Substitutions in a nanobody against a HEAT repeat protein

The target is a HEAT repeat domain-containing protein from a Thorarchaeota archaeon.

Target sequence: MVDELLREIKSEDQQVVLNAIDRLGILPDSDATSALTACLKDPRYMVRLFAAVQLGERKDPSAIPSLIESLHDSSLFVRQTAAGALENIGGPKALAAVKKAEAEGLLLDELPDGIILGPV

Starting nanobody, numbered sequentially rather than by an antibody scheme: QVQLVESGGGLVRTGGSLRLSCAASGSSLRFSIVKWYRQAPGLQREWIATILPFGRTIYASSVEGRFTGSRENEETVYLYLNNLEPEDTAVYYCEVLSNDDGRFYWGQGTQVTVSS

Predicted complex (target, then binder):
């Protein structure tokens, strides 16, 4: 099962990858955490976002360094999700990193007049 | 197929309060990103709040301190609107980025009208 999921996260089909990420999220295996952490480097922001959600749900502290890096992701969605995941895992390093990211304005979702984010 | 329905709008006086709901059917909102927007007549859509997985909510400065987002169950997200002013009059909608399929969903909106 883990081996099949490890292959699926390499797929060019985003939906296949997202489905595999969801299944990795509920596996107790430490290989699942490593696979999800690798997904935080995927060029597709949706893959990185889903990986951050699942890492936060797993509450495995070994993901904290990679999630801290995600606080500087190019995608606002990924930055915000990484902050939530870090708060859910907890611990002094995770919480301090979130506070620093907030102070730097990295988590704000304010739109100038007339600008709409997202597919609409 | 996910369907979203906003509800809870209505007519209130200045200083009043409302609770808006963004309800999903056919899917869970448990780990979805939910954004609230509003649009007044003749204006562009304004982002007002983002409710993240795990309970964190981020607010636009125009509503911070007056509006509160909440996740109270896996199918519904709420936006509590307090100390409403006529400038808050708008159609309010939620946008959901579904964790189940990675797609964006929009409701049709709920009208909030604040009278003086």
């Amino acid at each position: 099962m883990v081996d099949e999921l490890l292959r699926e996260i390499k797929s060019e089909d985003q939906q296949v990858v997202l489905n595999a990420i969801d299944r990795l999220g509920i596996l107790p295996d430490s290989d699942a955490t490593s696979a999800l952490t690798a997904c935080l480097k995927d060029p597709r922001y949706m893959v990185r976002l889903f990986a951050a959600v699942q890492l936060g749900e797993r509450k495995d502290p070994s993901a904290i360094p990679s999630l801290i890096e995600s606080l500087h992701d190019s995608s606002l969605f990924v930055r915000q999700t990484a902050a939530g995941a870090l708060e859910n895992i907890g611990g002094p390093k995770a919480l301090a990193a979130v506070k620093k990211a907030e102070a730097e304005g990295l988590l704000l979702d304010e739109l100038p007049d007339g600008i709409i984010l997202g597919p609409v | 197929q996910v369907q979203l329905v906003e509800s809870g709008g209505g007519l209130v006086r200045t200083g009043g309060s409302l609770r808006l709901s963004c309800a999903a059917s056919g899917s869970s909102l448990r780990f979805s990103i939910v954004k609230w927007y509003r649009q007044a007549p003749g204006l562009q859509r304004e982002w007002i709040a983002t409710i993240l997985p795990f309970g964190r909510t981020i607010y636009a400065s125009s509503v911070e301190g007056r509006f509160t987002g909440s996740r109270e169950n896996e199918e519904t997200v709420y936006l509590y609107l307090n100390n409403l002013e006529p400038e808050d009059t708008a159609v309010y909608y939620c946008e959901v980025l579904s964790n189940d399929d990675g797609r964006f969903y929009w409701g049709q909106g709920t009208q909030v009208t604040v009278s003086s």

All structures and binding outcomes here are computed, and none has been tested by experiment.

Round 1. Judged against the starting baseline, Arg30→Asn, Leu97→Val and Phe104→Ala confer greatly diminished predicted binding. In the baseline, CDR1's Arg30 forms a salt bridge with target Glu57, while CDR3's Leu97 grazes target Leu49 and Phe104 rests on target Phe77. The variant cannot be placed reliably, so the lost charge and reduced hydrophobic bulk are both possible causes.

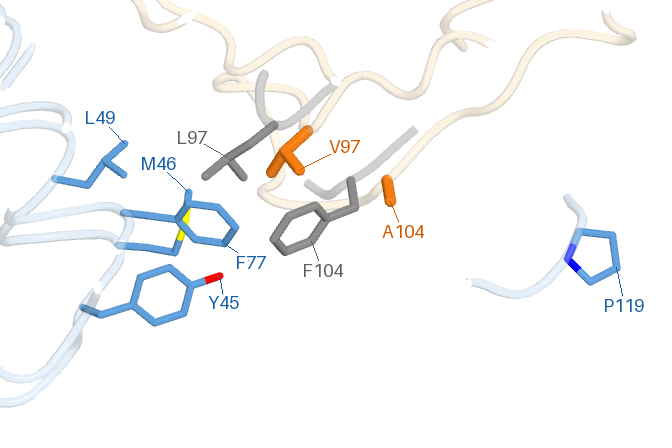
Leu97→Val and Phe104→Ala near target Leu49 and Phe77, with old side chains gray, new ones orange and target residues blue. Each close-up shows one of several predicted models, with close polar atoms joined by dashes; the text follows the consensus of the predictions, so the two can differ.

Round 2. The binder bearing Pro53→Leu, Asn99→Ser and Arg103→Ile is predicted to stick less well than the baseline. Pro53 in CDR2 only brushes target Gly84. In CDR3, Asn99 lies against target Phe50 and Arg103 has no lasting contact. With the variant's position uncertain, these sparse contacts do not explain the drop.

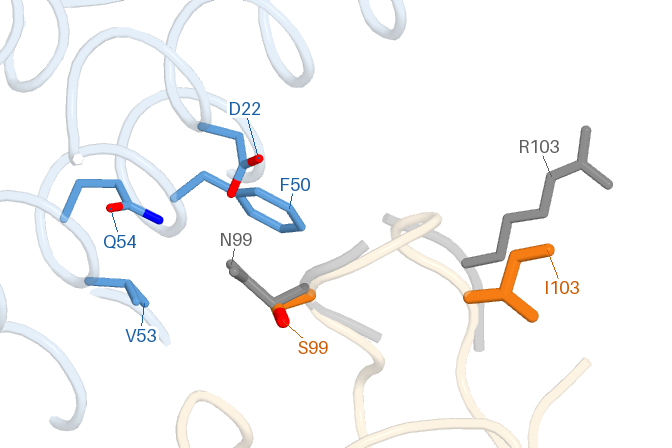
Asn99→Ser and Arg103→Ile, with target Asp22, Phe50, Val53 and Gln54.

Round 3. As a result of Phe54→Leu, Arg103→Val and Phe104→Met, predicted affinity is lost. CDR2's Phe54 covers target Gly56, Glu57, Gly84, Ala85 and Asn88. Glycine and alanine leave helix surface exposed, which may suit a flat ring better than branched leucine. However, the ring against target Phe77 also goes, and no dependable pose emerges to separate the effects.

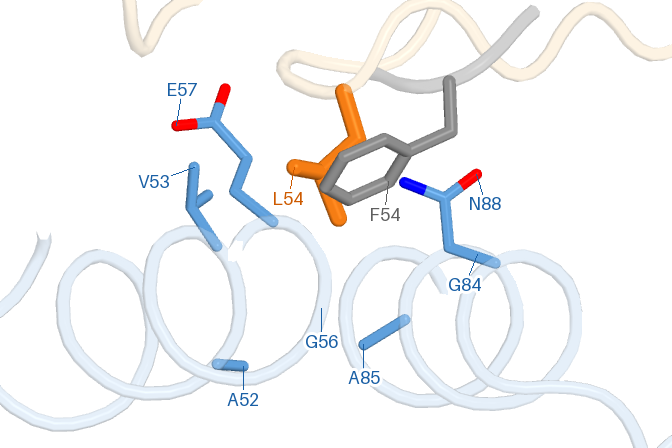
Phe54→Leu, with target Gly56, Glu57, Gly84 and Ala85.

Round 4. With Arg30→Tyr, Lys35→Arg and Phe54→Ile, predicted binding goes down sharply. Tyrosine cannot supply Arg30's salt bridge, and isoleucine lacks Phe54's broad face. Lys35 in CDR1 touches target Phe77 and pairs with target Asp109; arginine keeps that charge in a bulkier form. The complex is too uncertain to show which matters most.

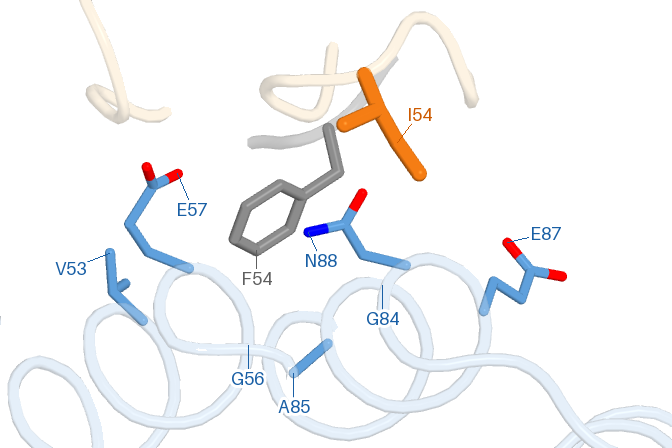
Phe54→Ile laid onto the baseline pose, with target Val53, Gly84 and Ala85.

Round 5. Judged against the baseline, Pro53→Leu alone confers diminished predicted binding. The model no longer settles on a pose, although proline's contact with target Gly84 is faint. Its rigid ring may hold CDR2 in shape for neighbouring Phe54. This substitution could also account for the loss in round 2.

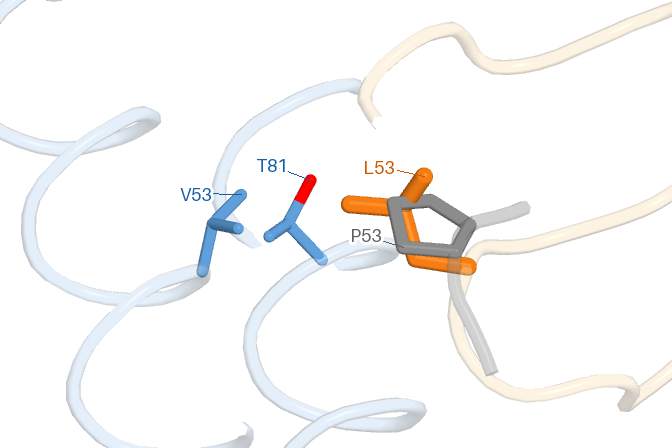
Pro53→Leu, with target Val53 and Thr81.

Round 6. The binder bearing Asn99→Arg is predicted to stick better than the baseline. Asparagine reaches only target Phe50. Arginine keeps that contact, adds target Leu18 and Met46, hydrogen-bonds to the Leu18 backbone and forms a salt bridge with target Asp22. The backbone of binder Gly102 also gains a hydrogen bond to target Tyr45. A long chain with a positive tip appears to suit this hydrophobic patch with its acidic rim. Arg99 joins the baseline.

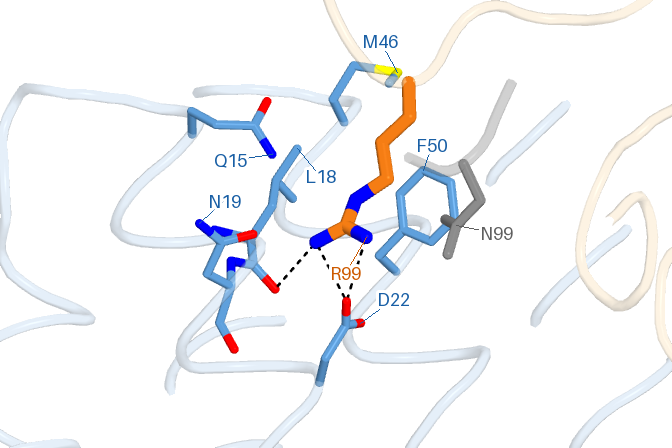
Asn99→Arg, with the old binder laid onto the new pose beside target Leu18, Asp22, Met46 and Phe50.

Round 7. As a result of Phe31→Leu, Phe54→Met and Asp100→Glu, predicted affinity is lost. The pose shifts, and CDR1's Leu31 only skims the target where phenylalanine lay against target Val53 and Glu57. Met54 keeps target Val53, Gly84 and Ala85 but loses Gly56, Glu57 and Asn88. Binder residue 100 grazes target Gln15 either way. Reduced aromatic coverage probably outweighs a new contact between binder Ile33 and target Leu49.

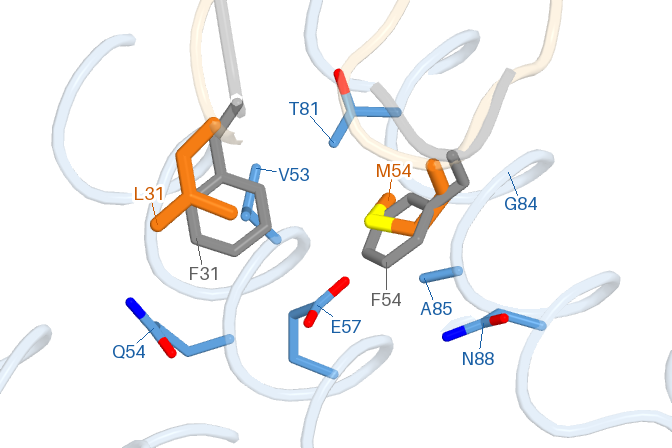
Phe54→Met and Phe31→Leu, with target Val53, Glu57, Gly84 and Ala85.

Round 8. With Leu52→Tyr, Ile58→Lys and Gly102→Leu, predicted binding goes up. In CDR2, Tyr52 keeps leucine's contact with target Gln80 and adds target Phe77, while Lys58 trades Gln80 for the oppositely charged target Asp109. In CDR3, Leu102 gives up glycine's backbone hydrogen bond but meets target Gln14, Leu18 and Met46. Binder Ile33, Pro53 and Arg56 also gain contacts. The wider footprint plausibly explains the gain, though no substitution can be credited alone. All three enter the baseline.

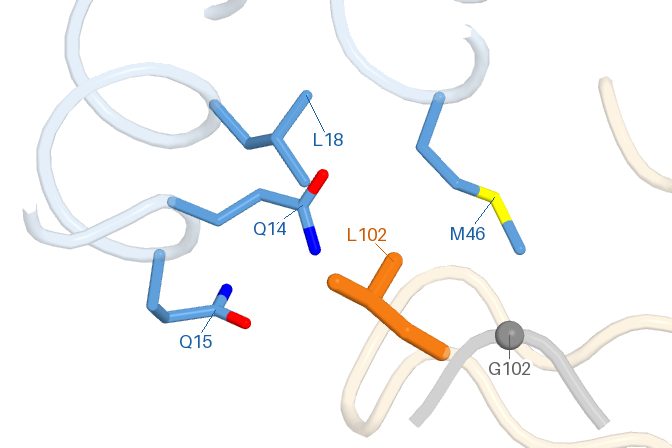
Gly102→Leu, with the old binder laid onto the new pose beside target Gln14, Leu18 and Met46.

Round 9. Judged against the baseline, Arg30→Gly, Phe54→Ile and Arg56→Asn confer greatly diminished predicted binding. CDR2's Arg56 lies across target Ala83 and Gly84, hydrogen-bonds to target Gln80 and forms salt bridges with target Glu87 and Glu102. Short, neutral asparagine is unlikely to replace all this. Arg30's charge and Phe54's ring go too, and no reliable pose remains.

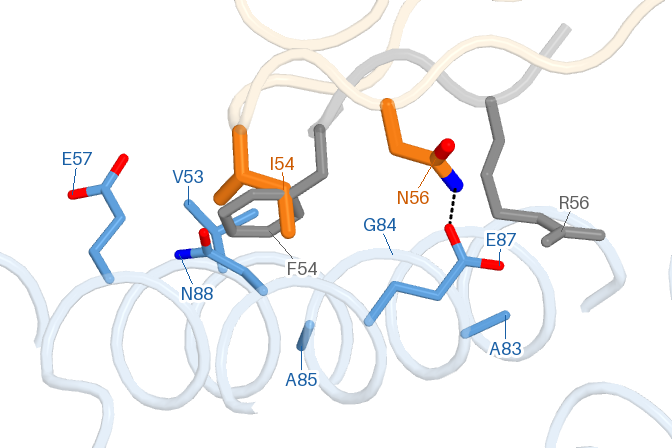
Phe54→Ile and Arg56→Asn, with target Glu57, Ala83, Gly84 and Glu87.

Round 10. The binder bearing Ser32→Leu, Ile33→Leu and Val34→Ala, all in CDR1, is predicted to stick better than the baseline. Leu32 reaches target Phe50 and Val53, where serine has no stable contact. Leu33 keeps target Phe77 but loses Leu49, and binder residue 34 stays out of contact. Binder Phe31 releases target Val53 and Glu57, Arg99 takes over the Glu57 salt bridge from Arg30, and Leu102 gains target Phe50. The added hydrophobic contact may outweigh the unfavourable approach of framework Glu74 to target Glu57. All three substitutions are carried forward.

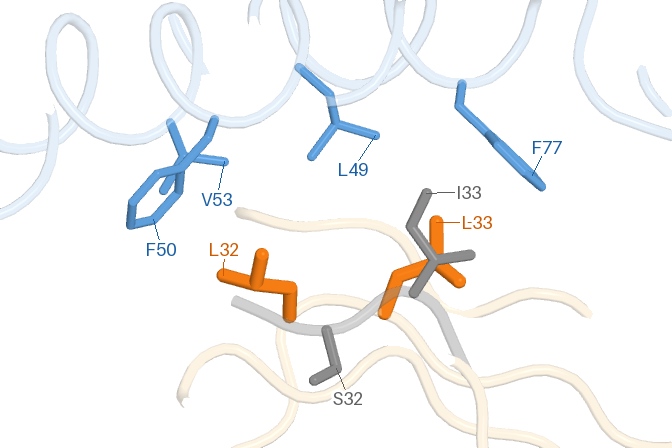
Ile33→Leu and Ser32→Leu, with target Leu49, Phe50, Val53 and Phe77.

Round 11. As a result of Phe54→Ser, Arg56→Asn and Tyr59→His, much predicted affinity is lost. Tyr59 in CDR2 makes no lasting contact, so the likelier causes are the removal of the ring over target Gly84 and Ala85 and of the charge beside target Glu87 and Glu102. The variant's placement is unresolved.

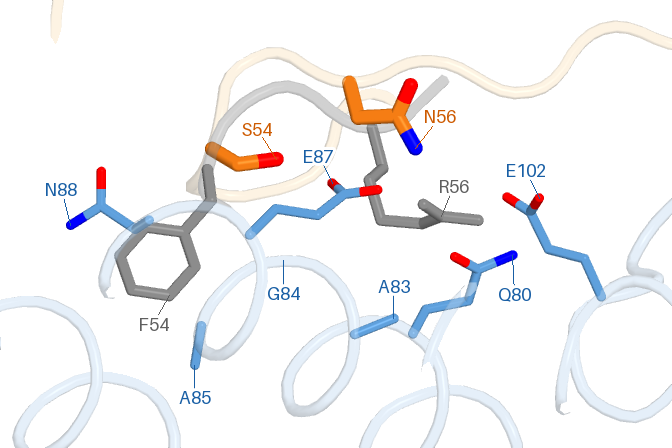
Phe54→Ser and Arg56→Asn laid onto the baseline pose, with target Gly84, Ala85, Glu87 and Glu102.

Round 12. With Tyr52→Asp, Arg56→Gln and Leu102→Gln, predicted binding stays roughly put. Asp52 loses tyrosine's contacts, which by now include a hydrogen bond to target Asp109, and sits near the like-charged target Glu87. Gln56 touches Glu87 without a salt bridge, and Gln102 keeps target Leu18 and Met46. The pose shifts: binder Lys35 gains a hydrogen bond to target Gln80, and target Glu57 parts from both binder Glu74 and Arg99. This rearrangement may offset the losses, suggesting that Arg56 is replaceable in some settings. The baseline is unchanged.

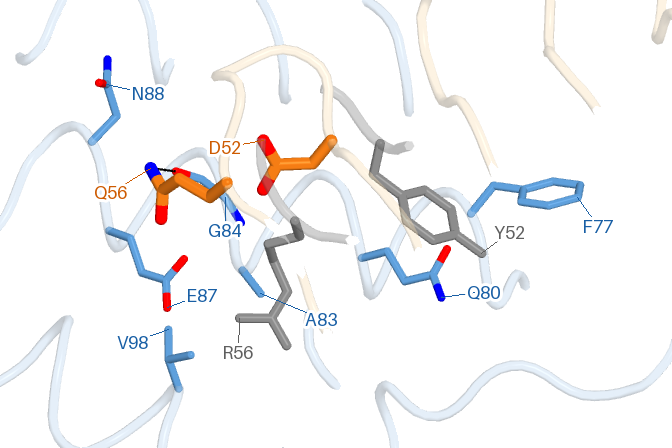
Arg56→Gln and Tyr52→Asp, with target Phe77, Gln80 and Glu87.

Round 13. Judged against the baseline, Leu33→Ile, Phe54→Tyr and Arg56→Asn confer greatly diminished predicted binding. Isoleucine at binder position 33 contacted target Phe77 in earlier baselines, making it the weaker suspect. Tyrosine's hydroxyl may crowd the helix surface beneath Phe54, but Asn56 again removes two salt bridges. Without a trustworthy pose, the cause stays open.

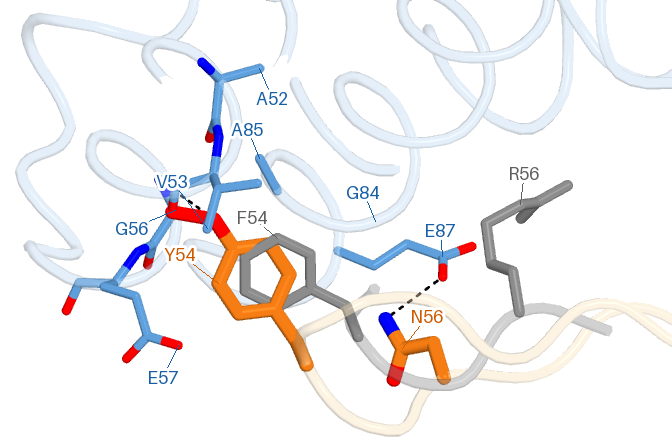
Phe54→Tyr and Arg56→Asn, with target Gly56, Gly84, Ala85 and Glu87.

Round 14. The binder bearing Leu32→Ser, Lys58→Met and Leu102→Gly is predicted to stick about as well as the baseline. Ser32 and Gly102 keep only faint contact around target Phe50. Met58 retains target Asp109 and adds target Leu76, binder Arg30 pairs with target Asp22, and the backbone of binder Asp100 hydrogen-bonds to target Gln15. These gains may compensate for the two leucines. The baseline stands.

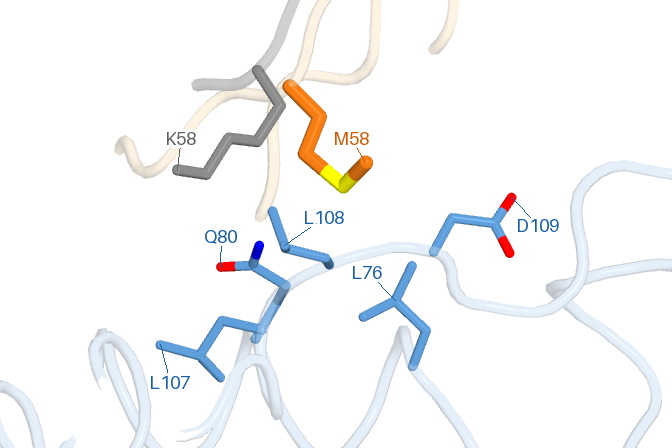
Lys58→Met, with target Leu76, Gln80 and Asp109.

Round 15. As a result of Leu32→Tyr, Arg56→Asp and Leu97→Arg, much predicted affinity is lost. Asp56 puts a negative charge where arginine meets target Glu87 and Glu102. Arg97 brings a charge where leucine now rests on hydrophobic target Met46 and Leu49, and Tyr32 may be too large beside target Phe50 and Val53. Any could contribute, as the model finds no convincing pose.

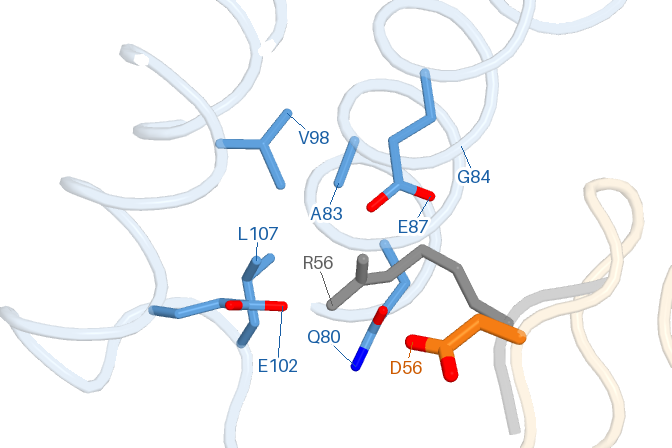
Arg56→Asp laid onto the baseline pose, with target Gln80, Glu87 and Glu102.

Round 16. With Pro53→Thr, Lys58→Tyr and Arg99→Lys, predicted binding goes down sharply. Thr53 loses proline's contacts with target Val53 and Thr81. Lys99 keeps the salt bridge to target Glu57 but leaves target Phe50, and Tyr58 swaps target Asp109 for Gln80 and Leu107. The hydrogen bond to Gln80 passes from binder Arg56 to Tyr52. Given round 5, losing proline is a plausible cause, and charge alone may not suffice at binder position 99.

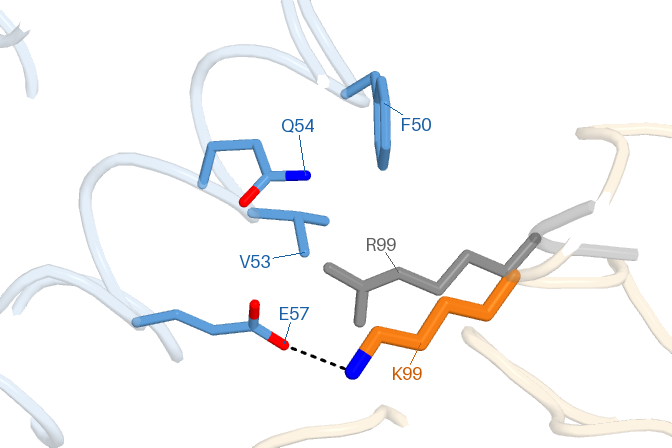
Arg99→Lys, with target Phe50, Val53, Gln54 and Glu57.

The best design overall is the round 10 baseline, combining the substitutions of rounds 6, 8 and 10. Its interface is modelled with confidence, and it is predicted to bind far better than the starting nanobody.

Final sequence: QVQLVESGGGLVRTGGSLRLSCAASGSSLRFLLAKWYRQAPGLQREWIATIYPFGRTKYASSVEGRFTGSRENEETVYLYLNNLEPEDTAVYYCEVLSRDDLRFYWGQGTQVTVSS

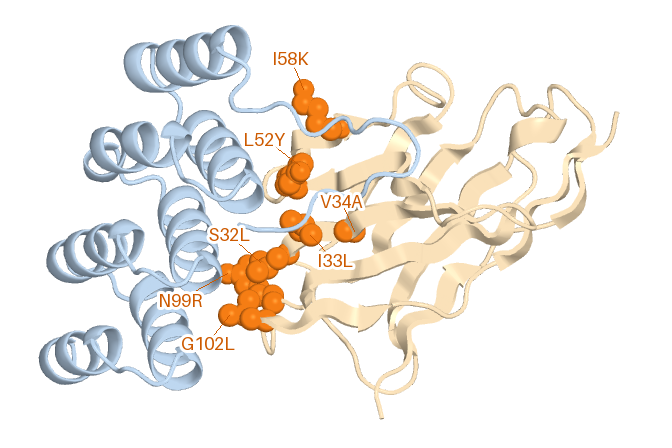
The whole final complex, with the target pale blue, the binder pale orange and side chains that differ from the start as orange spheres.

The predictions favor hydrophobic cover for the target's helices, bordered by positive charges that meet its acidic residues. The clearest preferences, each tested alone, are for binder Pro53, which probably shapes CDR2, and for Arg99, which lies against target Phe50 while reaching an acidic side chain. Phe54 appears best suited to the surface around target Gly56, Gly84 and Ala85: every replacement fares worse, though always alongside other substitutions.

Around these, binder Leu33, Tyr52 and Phe104 meet target Phe77, while Leu32, Leu97 and Leu102 cover the patch formed by target Leu18, Met46, Leu49, Phe50 and Val53. Binder Arg56 pairs with target Glu87 and Glu102, and Lys58 and framework Trp47 lie against target Asp109. Binder positions 32, 52, 56, 58 and 102 tolerate some change when other contacts form.

The predictions argue against replacing Pro53 or Phe54. More tentatively, since the evidence comes from combined substitutions, they disfavor shortening Arg99, trading away the Phe104 ring, placing asparagine or aspartate at binder position 56, and putting a charge at binder position 97.